# Shaping a nanobody to a helical face of Rap1 GTPase-GDP dissociation stimulator 1

An arginine sits among leucines and glycines on a largely helical face of Rap1 GTPase-GDP dissociation stimulator 1, the target of this nanobody. Every structure and effect on binding described here was computed, not measured.

Target sequence: MDNLSDTLKKLKITAADRTEGSLEGCLDCLLQALAQNNAETSEKIQGSGILQLFANLLTPQASCTAKVADIIAEVAKNEFMRIPCVDAGLISPLVQLLNSKDQEVLLQTGRALGNICYDSRKYQDIGDTFTTFKEL

Starting nanobody: QVQLVESGGGLVQPGRSLRLSCAASGYTIRGSNVAWYRQAPGKQRELVASIFKGDFTVYADSVKGRFTISRDNGKNTVYLQMNSLKPEDTAVYYCNVGLKRYWGQGTQVTVSS

Predicted starting complex, target first:
């Protein structure tokens, strides 16, 4: 608990400064925490405000993009986190990553979008490249 | 014990179609990630198509508009419909579940005049 809170604080600073080395370690800690207790970790991630910072980290050239997409996919397993992920502005950068030639980025981005948009009719109009998903 | 059995490969002329099937046992494909990969001689295995929760799909650029991944949850089977086949589609095609955890034996697809 204290370790997770410290990780989220550090991640906010690291994401704002784009310090790649410290960022990767924080992201790994989040993935481990999500594997241990997804519901509790997702709730703390939402309460921390970090989801909006993830939108800025989802760039084609960033070394951590696949890990950020993996975290989002894990968070979006929780149905109550799907609207928070949309409200944080994650759909647009994720849709743009569907053009990635990096296989891991493509795989995790697809997984993240699939989880966020599952059973959600209001996300049907997001981007022209999101054509195979049934929402209504 | 997880088993994945691919079928439907073969030798076809350019421009023709093939439908690959992957029957899974010991693993439930509903709600999970299932993917097709391929490996041409001398190349690394590459992602071709993947289907995710809610039947959302992604495709490699080289196959977009020509290939369609789908699944039948009742038969626990995943399909790859391959249209407008080209010689560069020649490869062994592998079914994968569990995000690279479990693999089938592969089925050969050869596209040649």
């Amino acid at each position: 608990m204290d370790n997770l809170s410290d990780t989220l604080k550090k991640l906010k600073i690291t994401a704002a400064d784009r310090t790649e080395g410290s960022l990767e370690g924080c992201l790994d800690c989040l993935l481990q925490a999500l594997a241990q207790n997804n519901a509790e970790t997702s709730e703390k991630i939402q309460g921390s405000g970090i989801l909006q910072l993830f939108a800025n980290l989802l760039t084609p050239q960033a070394s951590c993009t696949a890990k950020v997409a993996d975290i989002i996919a894990e968070v979006a397993k929780n149905e109550f986190m799907r609207i928070p992920c949309v409200d944080a502005g994650l759909i647009s950068p994720l849709v743009q990553l569907l053009n990635s030639k990096d296989q891991e980025v493509l795989l995790q981005t697809g997984r993240a979008l699939g989880n966020i948009c599952y059973d959600s009719r209001k996300y049907q109009d997001i981007g022209d490249t999101f054509t195979t998903f049934k929402e209504l | 014990q997880v088993q994945l059995v691919e079928s439907g490969g073969g030798l076809v002329q350019p421009g023709r179609s093939l439908r690959l099937s992957c029957a899974a046992s010991g693993y439930t494909i509903r709600g999970s990630n299932v993917a097709w990969y391929r490996q041409a001689p001398g190349k690394q295995r590459e992602l071709v198509a993947s289907i995710f929760k809610g039947d959302f799909t992604v495709y490699a650029d080289s196959v977009k508009g020509r290939f369609t991944i789908s699944r039948d949850n009742g038969k626990n089977t995943v399909y790859l419909q391959m249209n407008s086949l080209k010689p560069e589609d020649t490869a062994v095609y592998y079914c994968n579940v569990g995000l690279k955890r479990y693999w089938g034996q592969g089925t050969q697809v050869t596209v040649s005049s």

Numbering is sequential along each chain, not by an antibody scheme. The binder began with Phe52 and Phe56 of CDR2 against the helical face, and with salt bridges from its Asp61 and Lys100 to the target's Lys101 and Glu104. Each variant was built on the best design so far, the baseline.

## 1. Gly54Phe

The predicted effect of Gly54Phe on binding was neutral. This CDR2 glycine had only grazed the target's Tyr118, whereas phenylalanine reached the target's Cys117 and Phe130. The added hydrophobic contact brought no evident benefit, and glycine stayed.

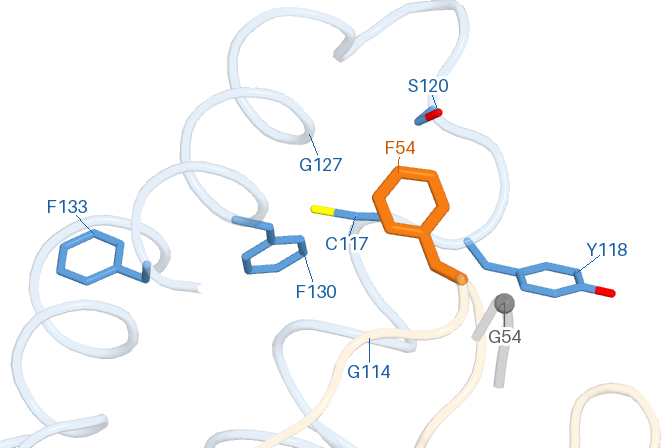
Gly54Phe near the target's Cys117, Tyr118 and Phe130, with the old side chain gray, the new one orange and target residues blue. Each close-up shows one of several predicted models, with close polar atoms joined by dashes; a bond that most other predictions lack is treated as absent in the text.

## 2. Asn33Glu + Gly54Pro

With Asn33Glu + Gly54Pro, predicted affinity fell steeply. Asn33 in CDR1 and Gly54 had only brushed the target's Leu107 and Tyr118, respectively, yet the variant could not be placed reliably. Proline may have distorted CDR2, but the mutations could not be separated, and both were dropped.

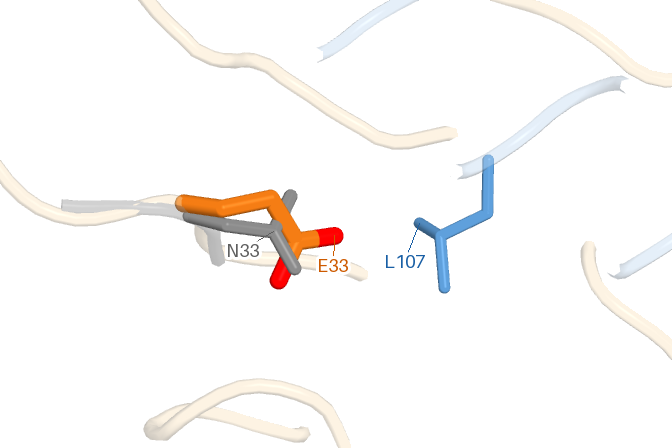
Asn33Glu beside the target's Leu107, with the variant overlaid on the earlier pose.

## 3. Phe52Asn

In this binder, Phe52Asn greatly reduced predicted binding. The ring had covered the target's Leu107, Gly110 and Arg111, and without it no dependable binding mode emerged. A glycine leaves a shallow hollow on a helix, which a small polar amide probably could not fill. Phe52 remained.

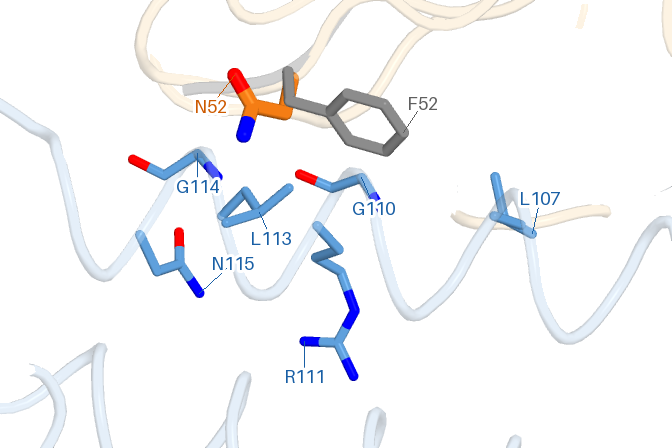
Phe52Asn overlaid on the earlier pose, near the target's Leu107, Gly110 and Arg111.

## 4. Asn33Asp

Asn33Asp made the binder far superior to the baseline in predicted binding. Asparagine had lain at the edge of the target's Leu107, while aspartate settled against its Arg111. No salt bridge appeared in this model, but a negative charge of nearly unchanged shape plausibly suited the arginine. This became the baseline.

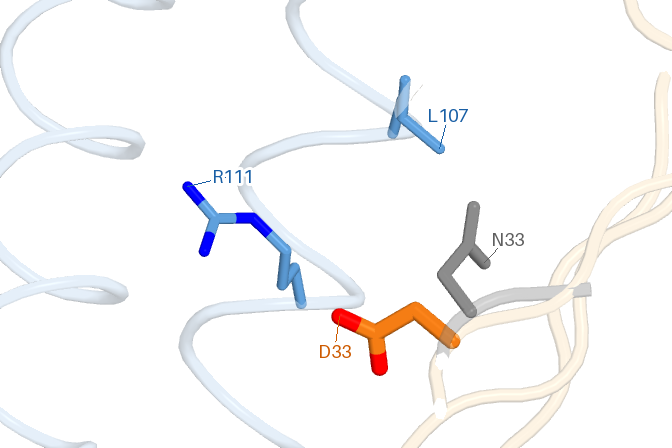
Asn33Asp with the target's Leu107 and Arg111.

## 5. Lys53Trp + Leu99Asp

Against the new baseline, Lys53Trp + Leu99Asp sharply lowered predicted affinity. In CDR2, Lys53 had rested on the target's Tyr118, close to the like charge of its Arg82. Tryptophan removed that repulsion and spread across Cys117, Tyr118 and Asp119.

In the binder's CDR3, Asp99 traded leucine's packing against the target's Arg111 for a salt bridge, but also approached the target's negative Asp70. That repulsion or the lost packing may have outweighed the gains, though tryptophan could equally have been responsible. Neither was kept.

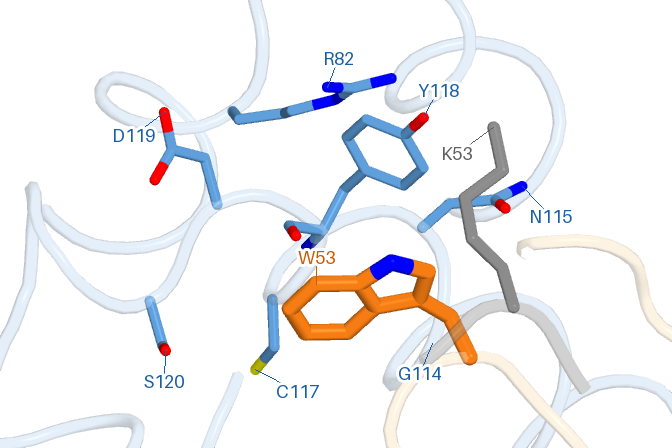
Lys53Trp among the target's Arg82, Cys117, Tyr118 and Asp119.

## 6. Phe52Lys + Leu99Pro

The computed effect of Phe52Lys + Leu99Pro was strongly negative, and the pair was discarded. Both original side chains had leaned on the target's Arg111, and the variant had no trustworthy placement. Lysine would bring positive charge toward that arginine and proline would constrain CDR3, so either could have contributed.

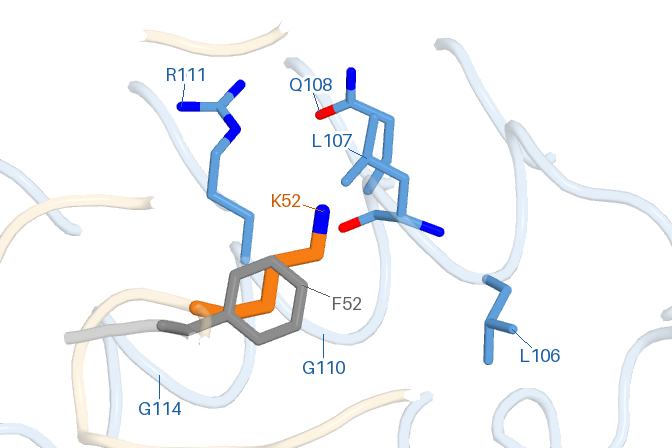
Phe52Lys overlaid on the earlier pose, by the target's Leu107, Gly110 and Arg111.

## 7. Phe52Gln

When the binder carried Phe52Gln, its predicted affinity dropped a long way. Glutamine still met the target's Gly110 and Arg111 but lost Leu107. The binder's Asp33 gained a salt bridge to Arg111, which apparently could not make up for the missing hydrophobic ring. The baseline stood.

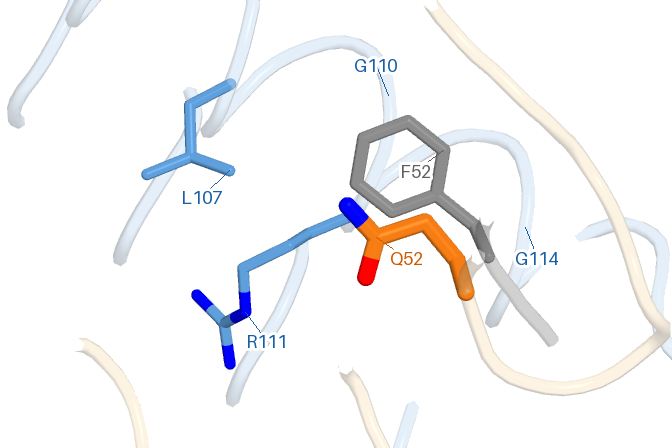
Phe52Gln with the target's Leu107, Gly110 and Arg111.

## 8. Lys53Arg + Tyr59Asn

Lys53Arg + Tyr59Asn boosted predicted binding, and both were carried forward. Arginine, like lysine, lay on the target's Tyr118 near Arg82. Position 59 in CDR2 still only skimmed the target's Leu106, and the binder's Phe56 lost contact with the target's Leu98. A flat guanidinium can stack well on tyrosine, but the contacts did not explain the gain or assign it to either mutation.

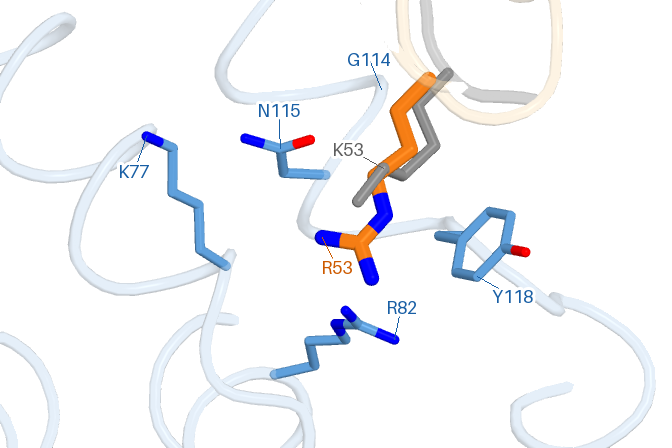
Lys53Arg near the target's Arg82 and Tyr118.

## 9. Phe52Met

Phe52Met left the binder inferior to the baseline in predicted binding, and was set aside. Methionine kept the contacts with the target's Leu107, Gly110 and Arg111, and the binder's Phe56 regained the target's Leu98. The loss was milder than with the polar replacements, suggesting that hydrophobicity helped but a flat, rigid ring fitted better.

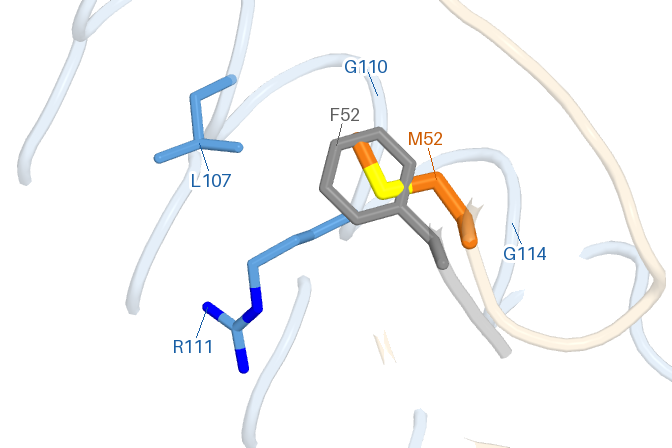
Phe52Met against the target's Leu107, Gly110 and Arg111.

## 10. Phe52Tyr + Leu99Met

Phe52Tyr + Leu99Met kept predicted affinity about level with the baseline, which was retained. Tyrosine preserved the ring's contacts and added a hydrogen bond to the backbone of the target's Leu107. The binder's Met99 stayed on Arg111 and also reached Leu107, as did its framework Leu47. These conservative changes seemed tolerated together, although opposing effects could have cancelled.

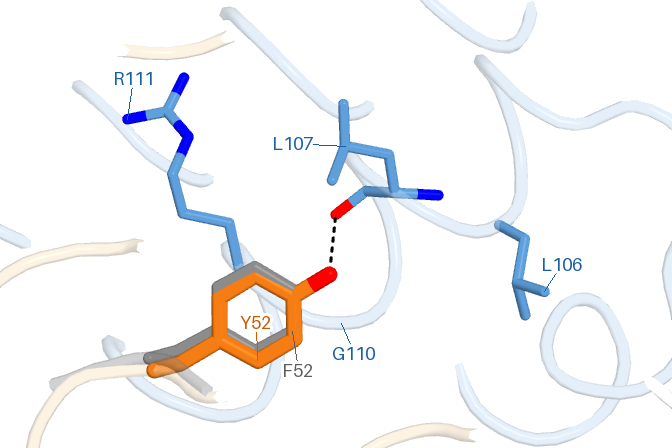
Phe52Tyr with the target's Leu106, Leu107, Gly110 and Arg111.

## 11. Gly31Asn

The effect of Gly31Asn on modelled binding was positive. The CDR1 glycine had made no consistent contact, whereas asparagine both lay against the target's Tyr118 and hydrogen-bonded to it. The binder's Phe56 also recovered the target's Leu98. Tyrosine offers both a ring and a polar group, and the small amide seemed well matched to it. The variant became the baseline.

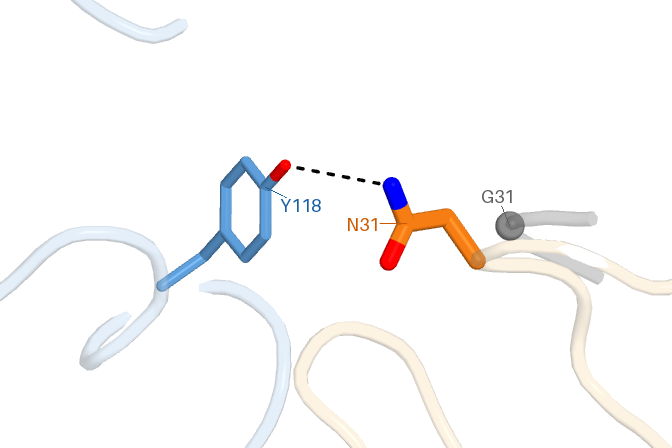
Gly31Asn beside the target's Tyr118.

## 12. Phe56Gln

With Phe56Gln, expected affinity fell heavily. The ring had spanned the target's Leu98, Gly110, Leu113, Gly114, Phe130 and Phe133, while glutamine kept only the phenylalanines. This nonpolar hollow, floored by glycines, probably needed a broad hydrophobic side chain, and Phe56 stayed.

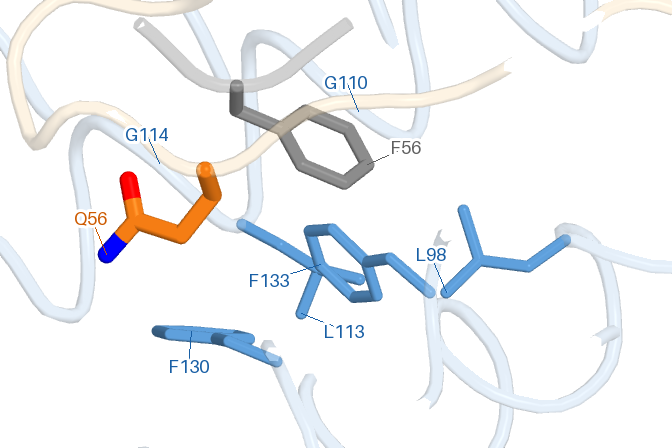
Phe56Gln amid the target's Leu98, Gly110, Leu113, Gly114, Phe130 and Phe133.

## 13. Ser50Gly

In this binder, Ser50Gly improved predicted binding and was adopted. The CDR2 serine had scarcely met the target's Leu107, and glycine made no lasting contact. Elsewhere, the binder's Asp33 formed a salt bridge with the target's Arg111, while its Phe56 lost the target's Phe130. The benefit was presumably indirect, perhaps from extra room or flexibility that let neighbouring side chains settle.

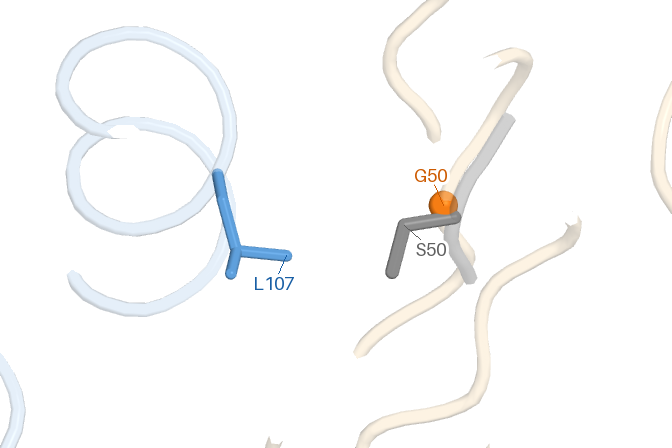
Ser50Gly near the target's Leu107.

## 14. Phe52Gln + Gly54Ala

Phe52Gln + Gly54Ala made the binder far weaker than the baseline in the prediction, and was rejected. The ring over the target's Leu107, Gly110 and Arg111 was gone, as was the glycine skirting Tyr118, and the complex could not be modelled with confidence. Phe52Gln alone had already been very costly, so little could be concluded about alanine.

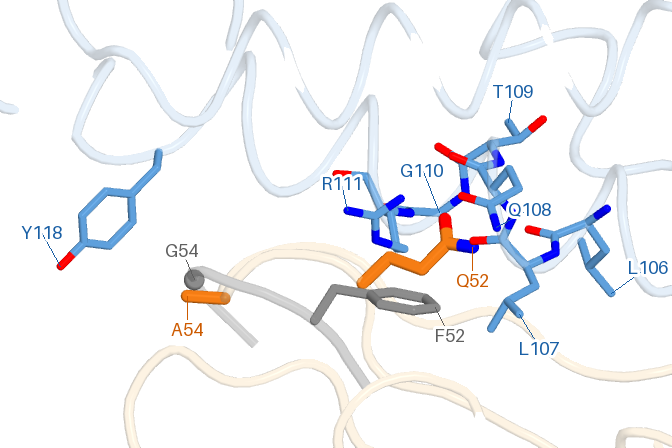
Phe52Gln + Gly54Ala overlaid on the earlier pose, near the target's Leu107, Gly110, Arg111 and Tyr118.

## 15. Asp33Tyr

Relative to the baseline, Asp33Tyr drastically lowered predicted affinity. Aspartate had both nestled against the target's Arg111 and paired with its charge, but with tyrosine the binder's placement became uncertain. Lost charge and added bulk were both plausible causes. Asp33 was kept.

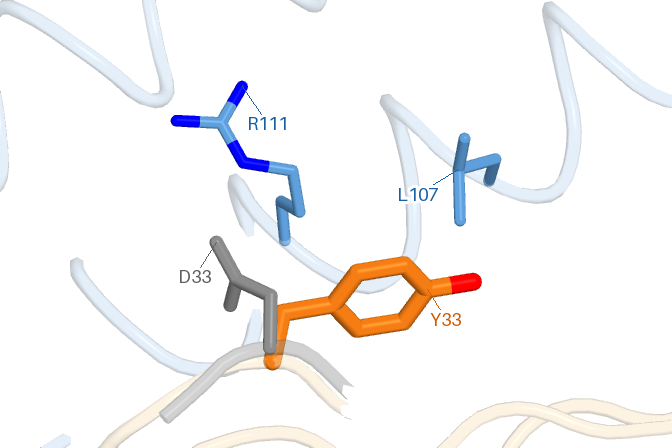
Asp33Tyr overlaid on the earlier pose, with the target's Leu107 and Arg111.

## 16. Arg53Lys + Phe56Trp

The predicted effect of Arg53Lys + Phe56Trp was negative, and neither was kept. Lysine held the same contacts as arginine, on the target's Tyr118 and near Arg82. Tryptophan retained the target's Gly114 but left Leu98, Gly110 and Leu113 for Phe130 and Lys134. The larger ring may not have fitted the hollow, although the return to lysine could also have contributed.

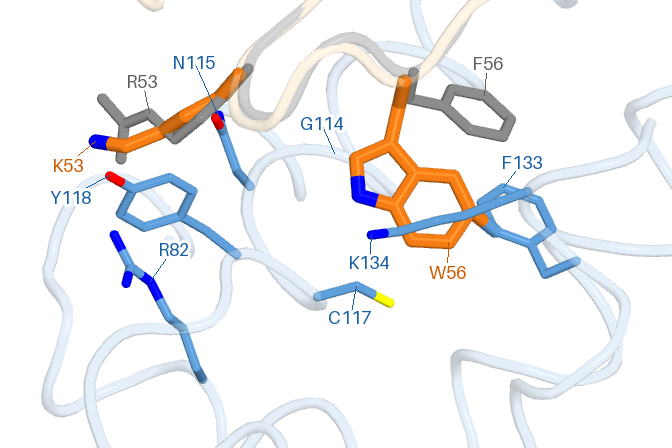
Arg53Lys + Phe56Trp with the target's Arg82, Gly114, Tyr118 and Lys134.

## What this target wants

The best design was variant 13, carrying Gly31Asn + Asn33Asp + Ser50Gly + Lys53Arg + Tyr59Asn. Its interface was modelled with confidence, and its predicted binding was far better than the starting nanobody's.

Final nanobody: QVQLVESGGGLVQPGRSLRLSCAASGYTIRNSDVAWYRQAPGKQRELVAGIFRGDFTVNADSVKGRFTISRDNGKNTVYLQMNSLKPEDTAVYYCNVGLKRYWGQGTQVTVSS

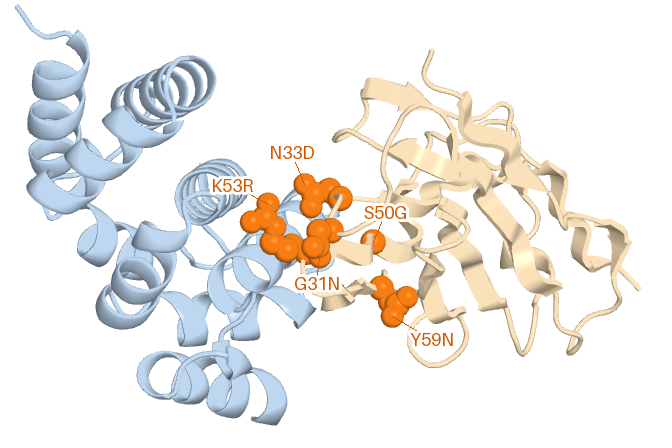
The final complex, with the target pale blue, the binder pale orange and side chains that differ from the start as orange spheres.

The predictions favored aromatic rings at binder positions 52 and 56, covering the target's Gly110 and Gly114 and the neighbouring leucines. Phenylalanine suited both, and tyrosine appeared acceptable at 52 alongside Met99. The target's Arg111 was best served by a short acid at binder position 33, with a hydrophobic side chain at 99 and glycine at 50. Its Tyr118 favored asparagine at binder position 31, while Arg53 and Asn59 were supported only as a pair.

Around this core, the binder's Leu47 and Val58 met the target's Leu106, and its Asp61 and Lys100 paired with the target's Lys101 and Glu104. None of these was varied, so their importance remained untested.

The predictions argued against polar amides at binder positions 52 and 56, methionine at 52 and tyrosine at 33. Prolines, Glu33, Lys52, Trp53, Trp56 and Asp99 appeared only in unfavorable pairs, which was weaker evidence against each. An extra contact or salt bridge did not by itself improve predicted binding, and every gain came with both phenylalanines in place.